The binder covers a mixed surface on MESH1, a guanosine-3',5'-bis(diphosphate) 3'-pyrophosphohydrolase: a hydrophobic N-terminal helix, an acidic stretch, a basic patch and a tryptophan-bearing loop. It is a 67-residue minibinder that lays two helices across these features.

Target sequence: MFIITSIFLSTGVARILTAEGGISDPIVLQAALLHDTVEDTETSFEELEKEFGKAVCDIVAEVTDDKSLPKMERKRLQIEHAPHKSREAKLVKLADKLYNLRDLEKCTPQGWTETRVQEYFQWASQVVKGLRNTNENLEKELDKLFNKRNIIVES

Starting binder: SKELILADFEDEVYDFQLRHHRKSRLLSAAIEAGSFDLTIAAASSIDILVRKFGETVEEYKEMLAQQ

In silico complex, binder last:
């Protein structure tokens, strides 16, 4: 039940990779479908590796925060570590950010202000800076969102 | 310090609000589509999210008590 629940909730990210990113690599697509499984369910990395193999599990691990660290530190580390992630992990992260930012444009989360939304976009732009030169189409779509919010992006 | 712990907890609340927002929109979409399986999946994910957030709240209570 737990893994299937995560897959259902991540189909939007996988669809971005296929339809907009032109990605057909089954390892990347499986990792995208499973990218929130450890965070969203009781599934361990050990169980994930057993079910889907080491290649998929390693990518999921790359895109999963270390919950032993303070939240503010986890956010800082996403920026710092982004340029050092594998190409596969960078693809999943680009698609996930694009999905999240598009969702924020459609509807503001309850409890968030416009200032908080803008801060999230600014943080996301700094993470994306480290993911550049990975997939032109996804990066252009993200830049449309950043430009719309007057966030300066580097070429 | 208590100030840093409370500031970090505030970020955890923002993260919870974002994750809850995403799951609620998926739940609404599943209901509109008439999909029982997707509705149950989205509702189950919200249940897990809330339970894990409760665990996070308890962790922050313990950290504050030790300051």
């Amino acid at each position: 039940m737990f893994i299937i629940t995560s897959i259902f909730l991540s189909t939007g990210v996988a669809r971005i990779l296929t339809a907009e990113g032109g990605i057909s690599d089954p390892i990347v697509l499986q990792a995208a479908l499973l990218h929130d499984t450890v965070e969203d369910t009781e599934t361990s990395f050990e169980e994930l590796e057993k079910e889907f193999g080491k290649a998929v599990c390693d990518i999921v691990a790359e895109v999963t925060d270390d919950k032993s660290l303070p939240k503010m530190e986890r956010k800082r580390l996403q920026i710092e570590h982004a340029p050092h992630k594998s190409r596969e992990a960078k693809l999943v992260k680009l698609a996930d950010k694009l999905y999240n930012l598009r969702d924020l444009e459609k509807c503001t989360p309850q409890g968030w202000t416009e200032t908080r939304v803008q801060e999230y976009f600014q943080w996301a732009s700094q993470v994306v800076k480290g993911l550049r030169n990975t997939n032109e189409n996804l990066e252009k779509e993200l830049d449309k969102l950043f430009n719309k919010r007057n966030i300066i992006v580097e070429s | 310090s208590k100030e840093l712990i409370l500031a970090d907890f505030e970020d955890e609340v923002y993260d919870f609000q974002l994750r809850h927002h995403r799951k609620s929109r998926l739940l609404s979409a599943a209901i509109e589509a008439g999909s029982f399986d997707l509705t149950i999946a989205a509702a189950s994910s919200i249940d897990i999210l809330v339970r894990k957030f409760g665990e996070t709240v308890e962790e922050y209570k313990e950290m504050l008590a030790q300051q």

All structures and outcomes here come from computation, with nothing measured at the bench. Each step makes substitutions in the binder and is compared with the baseline, the best design so far.

## Step 1: S45H/K52Y

On the binder's second helix, Ser45 grazes target Thr5 and Leu9, while Lys52 hydrogen-bonds to the target backbone at Val38, Glu39 and Thr41. S45H/K52Y severely compromises predicted affinity. The variant cannot be placed reliably. Tyrosine probably cannot reproduce lysine's backbone bonds, though His45 may also contribute.

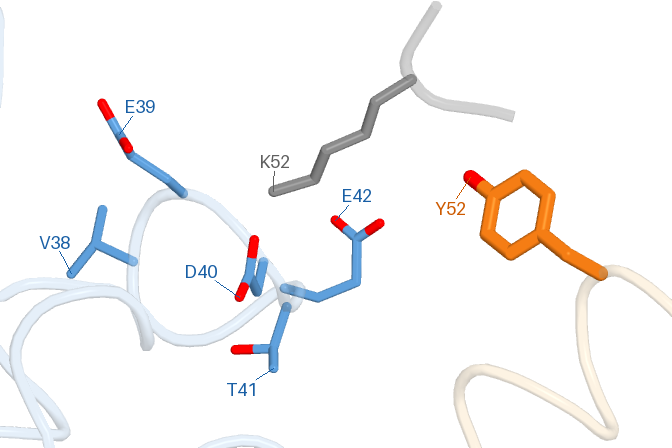
K52Y overlaid on the baseline pose, with the old side chain gray, the new one orange and target Val38 to Glu42 blue. Throughout, dashed lines are the polar contacts of just the one model drawn; the text goes by what most predictions agree on, which may be fewer bonds.

## Step 2: Q17L/K52R

This step changes Lys52 again, along with first-helix Gln17, which rests against target Gly111 and Trp112. The predicted outcome for binding is a steep decline. No dependable complex emerges, so even with the positive charge preserved, either substitution could be responsible.

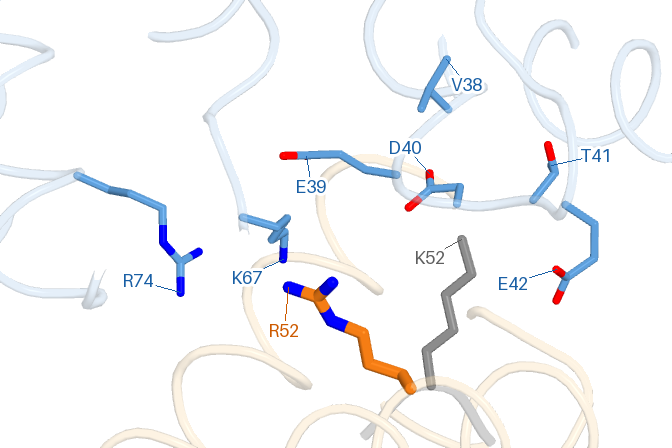
K52R overlaid on the baseline pose, near target Val38 to Glu42, Lys67 and Arg74.

## Step 3: L38K

Leu38, on the binder's second helix, lies against target Phe8. L38K is worth a look, because it improves predicted binding, and it joins the baseline. The lysine only brushes Phe8 in this model, so the contacts do not explain the gain.

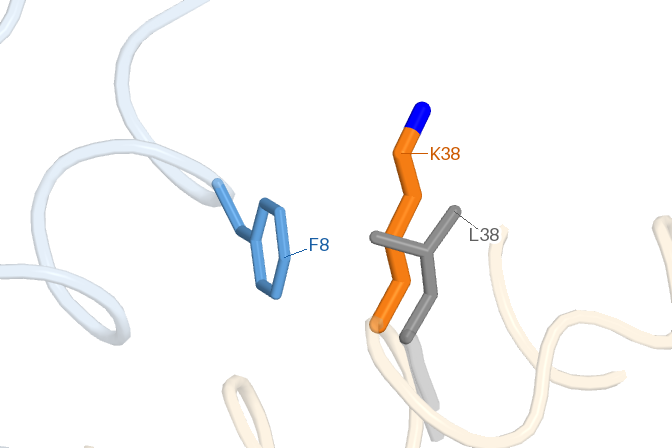
L38K beside target Phe8.

## Step 4: Q17N

Here binder Gln17, lying against target Gly111 and Trp112, changes alone. Q17N sharply reduces predicted affinity and leaves the binding mode uncertain. Asparagine keeps the amide but is one methylene shorter and less comfortable in a helix, so reach or helix stability may matter.

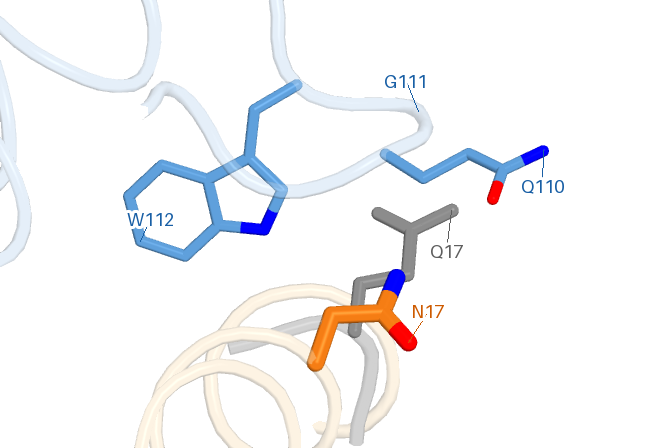
Q17N beside target Gln110, Gly111 and Trp112.

## Step 5: H21R/R22K/R25Y

Three first-helix residues change. His21 hydrogen-bonds to target Asp103 and the Cys107 backbone, and touches Pro109. Arg22 pairs with target Asp36 and Asp96, and Arg25 with target Asp103. The result is a large drop in predicted binding, with no convincing placement. Positive charge alone seems insufficient here, though the three effects cannot be separated.

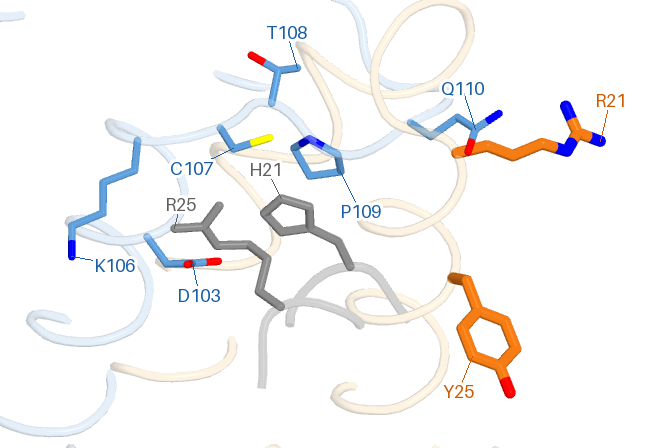
H21R and R25Y overlaid on the baseline pose, near target Asp103, Lys106, Cys107 and Pro109.

## Step 6: Y14F/L26V/S45K

Binder Tyr14 contacts target Trp112 and Arg116, Leu26 meets target Leu9, and Ser45 skims target Leu9 and Asp40. Y14F/L26V/S45K deserves a look, as it impairs predicted binding.

Phe14 and Val26 keep the old partners, and Lys45 adds a hydrogen bond to target Ser6 and a salt bridge to Asp36. Elsewhere, binder Asp11, Leu18 and Ala41 lose packing against target Met72, Leu104 and Phe8, respectively. The new polar contacts may come at the expense of overall fit.

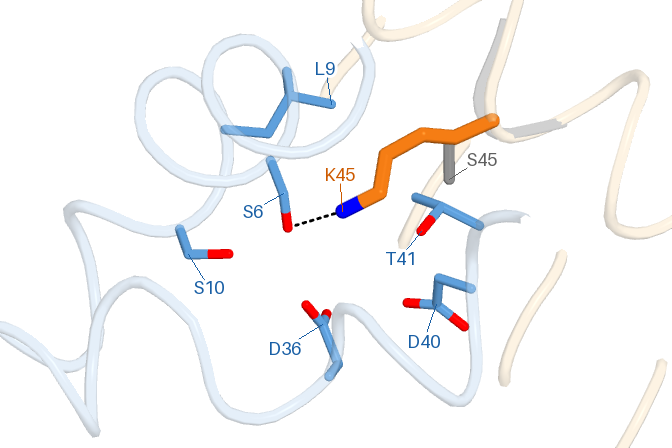
S45K among target Ser6, Leu9, Asp36 and Asp40.

## Step 7: L26F/S45Q

Binder Leu26 sits against target Leu9, which Ser45 only just reaches. L26F/S45Q boosts predicted affinity, and both substitutions are carried forward.

Phe26 covers target Phe8 as well as Leu9, while Gln45 hydrogen-bonds to target Thr5 and packs against Thr5 and Leu9. Fuller coverage of this helix plausibly outweighs the hydrogen bonds lost to target Asp103 and Val38, although neither substitution can be credited alone.

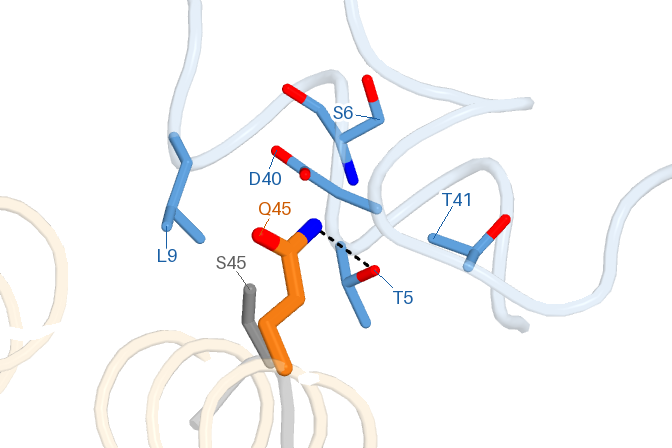
S45Q with target Thr5, Ser6, Leu9, Asp40 and Thr41.

## Step 8: E12L/R22K

The changes fall on binder Glu12, which touches target Lys71 and pairs with Arg74, and binder Arg22, now hydrogen-bonded to target Asn100. Predicted binding is essentially unchanged, so the baseline stays. Leu12 still touches Lys71 and Lys22 still bonds to Asn100, suggesting that the lost Arg74 salt bridge is dispensable.

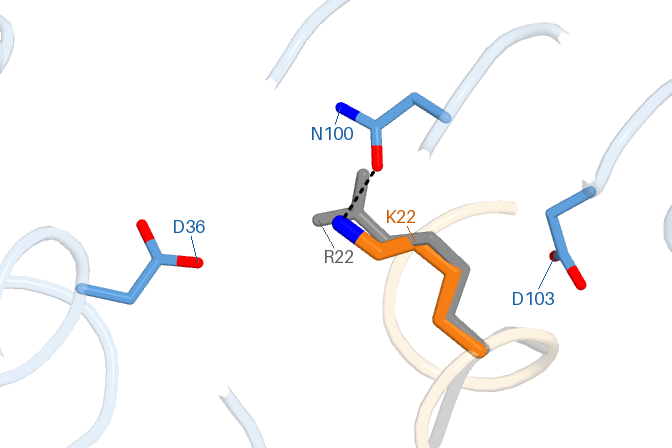
R22K near target Asp36, Asn100 and Asp103.

## Step 9: L18F/A41V

Binder Leu18 nestles among target Leu104, Trp112 and Tyr120, and binder Ala41 faces target Thr5 and Phe8. L18F/A41V is instructive because it badly impairs predicted binding. There is no trustworthy complex to inspect. Both substitutions add bulk at packed positions, and crowding at just one could be enough.

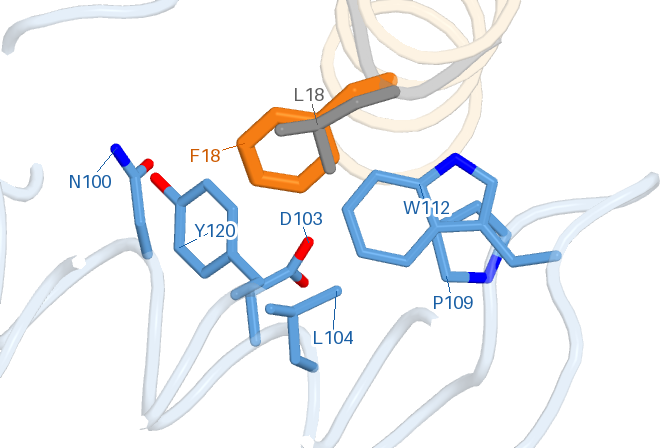
L18F among target Leu104, Pro109, Trp112 and Tyr120.

## Step 10: R25F/A42V

Binder Arg25 forms a salt bridge with target Asp103 and leans on Cys107, while binder Ala42 grazes target Leu9. R25F/A42V greatly weakens predicted affinity.

Phe25 finds no stable partner. Val42 packs against Leu9, but binder Phe26, Asp37 and Ala41 all lose their packing with target Phe8. Both the missing salt bridge and the disturbed hydrophobic patch are plausible causes.

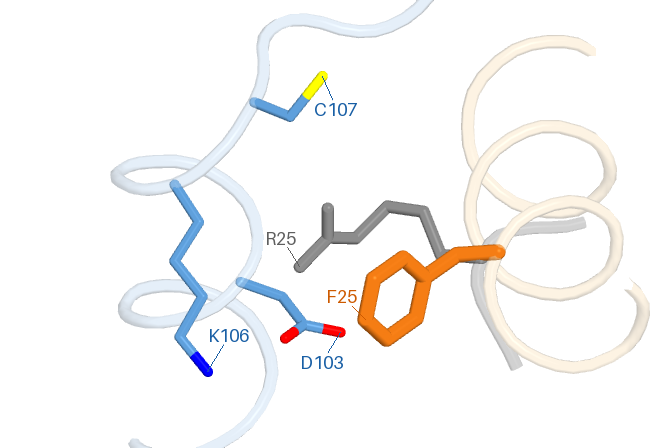
R25F near target Asp103, Lys106 and Cys107.

## Step 11: D8E/H21I/Q45K

This step replaces three hydrogen-bonding binder residues: Asp8 engages the target backbone at Lys71 and Met72, His21 the backbone at Cys107, and Gln45 target Thr5. The expected outcome for binding is a major decline, and the binder's position becomes uncertain. Isoleucine has no side-chain hydrogen-bonding group, and the other replacements alter reach, so any could contribute.

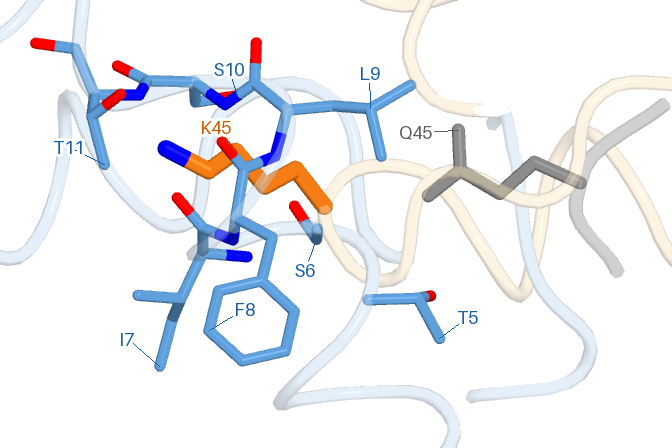
Q45K overlaid on the baseline pose, along target Thr5 to Thr11.

## Step 12: D11E/L18F/R22Q

Binder Asp11 touches target Lys71 and Met72, Leu18 sits among target Leu104, Trp112 and Tyr120, and Arg22 bonds to target Asn100. D11E/L18F/R22Q merits attention because it improves predicted binding, and all three enter the baseline.

The longer Glu11 reaches target Lys75 and Arg116 to form salt bridges. Phe18 keeps leucine's partners and adds target Asn100 and Pro109, while Gln22 hydrogen-bonds to both Asn100 and Asp103. Each could help, but none is isolated. Since Phe18 fits here, Val41 becomes the likelier culprit in step 9.

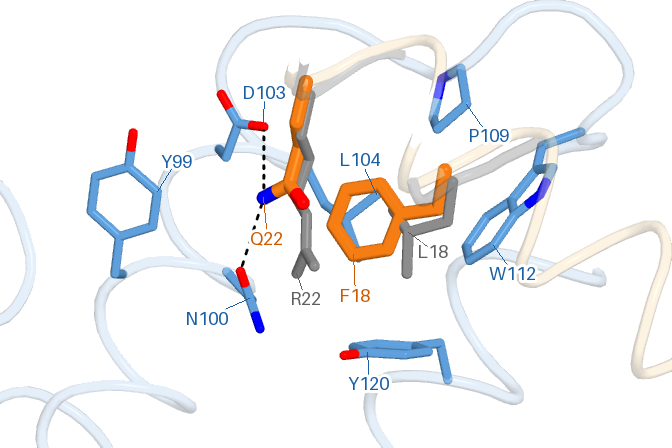
L18F and R22Q with target Asn100, Asp103, Leu104, Pro109, Trp112 and Tyr120.

## Step 13: K38S/A41P

In this baseline, binder Lys38 and Ala41 both rest on target Phe8, and Ala41 also meets Thr5. K38S/A41P heavily compromises predicted affinity, yielding no reliable pose. Proline probably distorts the second helix at the interface, though serine's shorter reach may add to the loss.

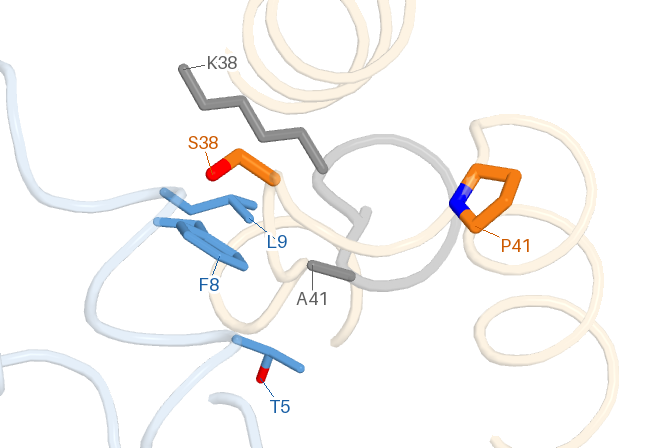
A41P and K38S overlaid on the baseline pose, beside target Thr5, Phe8 and Leu9.

## Step 14: E12Y/Q45L

The substitutions replace binder Glu12, which contacts target Lys71 and Arg74, and binder Gln45, which hydrogen-bonds to target Thr5, including its backbone. The outcome is a sharp fall in predicted binding, without a credible complex. Because step 8 tolerates losing Glu12, suspicion falls on leucine's inability to bond to Thr5, although a bulky Tyr12 cannot be excluded.

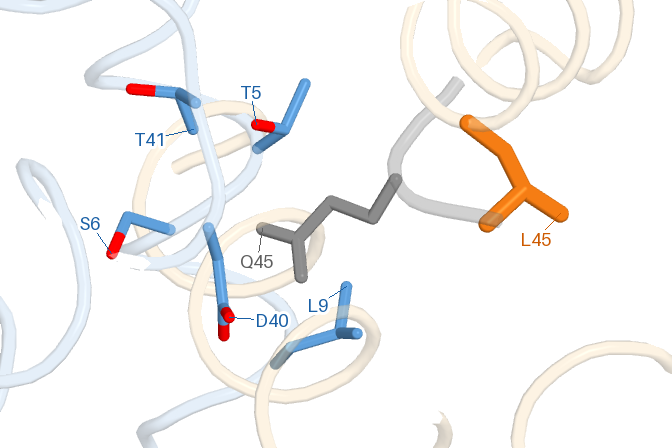
Q45L overlaid on the baseline pose, near target Thr5, Ser6 and Leu9.

## Step 15: K23H/K38F/Q45H

Binder Lys23 pairs with target Asp40, Lys38 lies on target Phe8, and Gln45 engages target Thr5 and Leu9. K23H/K38F/Q45H is worth examining because it strongly impairs predicted binding.

Phe38 keeps the Phe8 contact, and His45 hydrogen-bonds to target Thr5 and the Ser6 backbone. However, His23 gives up the Asp40 salt bridge, and binder Arg19 loses its bridge to target Glu39. A looser hold on the acidic stretch may explain the decline.

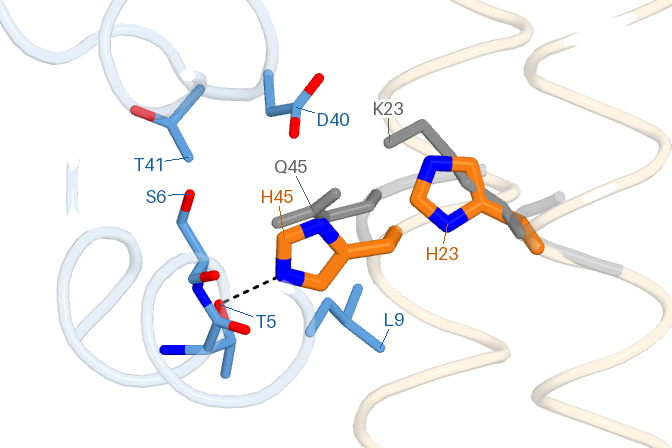
Q45H and K23H with target Thr5, Ser6, Leu9, Asp40 and Thr41.

## Step 16: E12V/Y14D

Binder Glu12 contacts target Lys71 and Arg74, while Tyr14 lies against target Trp112 and Arg116. E12V/Y14D leaves predicted affinity about the same and is not carried forward.

Val12 keeps only the Lys71 contact. Asp14 retains both partners, including a hydrogen bond from its backbone to Trp112, and adds a salt bridge to Arg116. The aromatic ring appears unnecessary, though the new bridge may offset a loss.

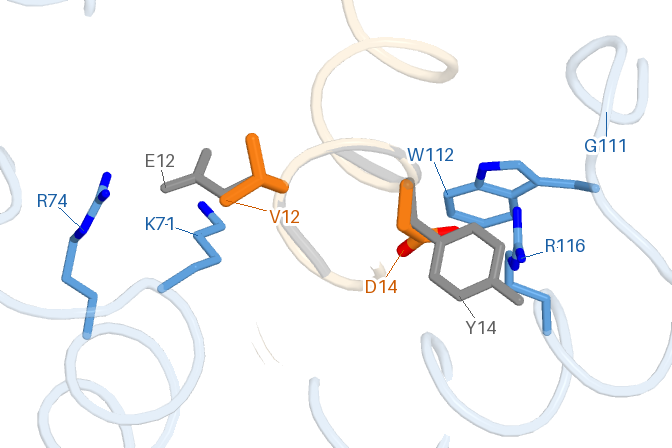
Y14D and E12V near target Lys71, Arg74, Trp112 and Arg116.

## What the predictions favor

The best design comes from step 12. It carries D11E/L18F/R22Q/L26F/L38K/S45Q and is predicted to bind far better than the start, with a confidently modelled interface.

Final binder: SKELILADFEEEVYDFQFRHHQKSRFLSAAIEAGSFDKTIAAASQIDILVRKFGETVEEYKEMLAQQ

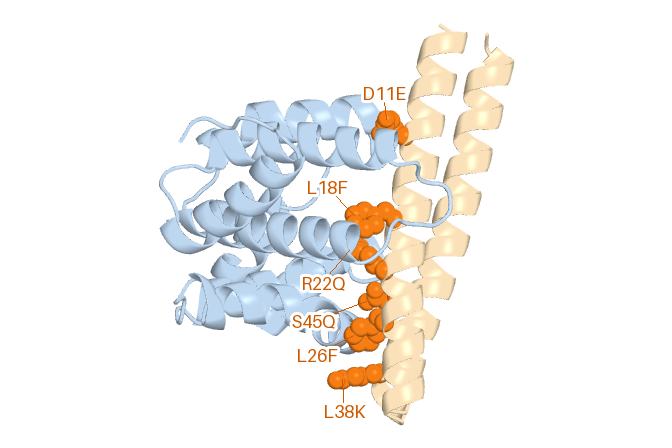
The final complex, with the target pale blue, the binder pale orange and side chains that differ from the start as orange spheres.

On the binder's first helix, the predictions favor a large hydrophobic residue at 18, where phenylalanine fits among target Leu104, Pro109, Trp112 and Tyr120. Around it they favor polar residues: Gln17, His21, Gln22 and Arg25. Charges should complement the local surface, with binder Asp8 and Glu11 at the basic patch, and Arg19 and Lys23 facing target Glu39 and Asp40. Binder positions 12 and 14 look more forgiving.

Against the target's N-terminal helix, the favored binder combination is aromatic Phe26, small Ala41 and Ala42, hydrogen-bonding Gln45, and lysine over leucine at 38. Further along, Lys52 supplies hydrogen bonds to the target backbone.

The predictions argue against shortening Gln17, putting valine at 41 or 42 or proline at 41, replacing Gln45 with lysine, leucine or histidine, and giving up the salt bridges at 23 and 25. Only L38K and Q17N are tested alone, so the other preferences are inferences from combined substitutions and modelled contacts.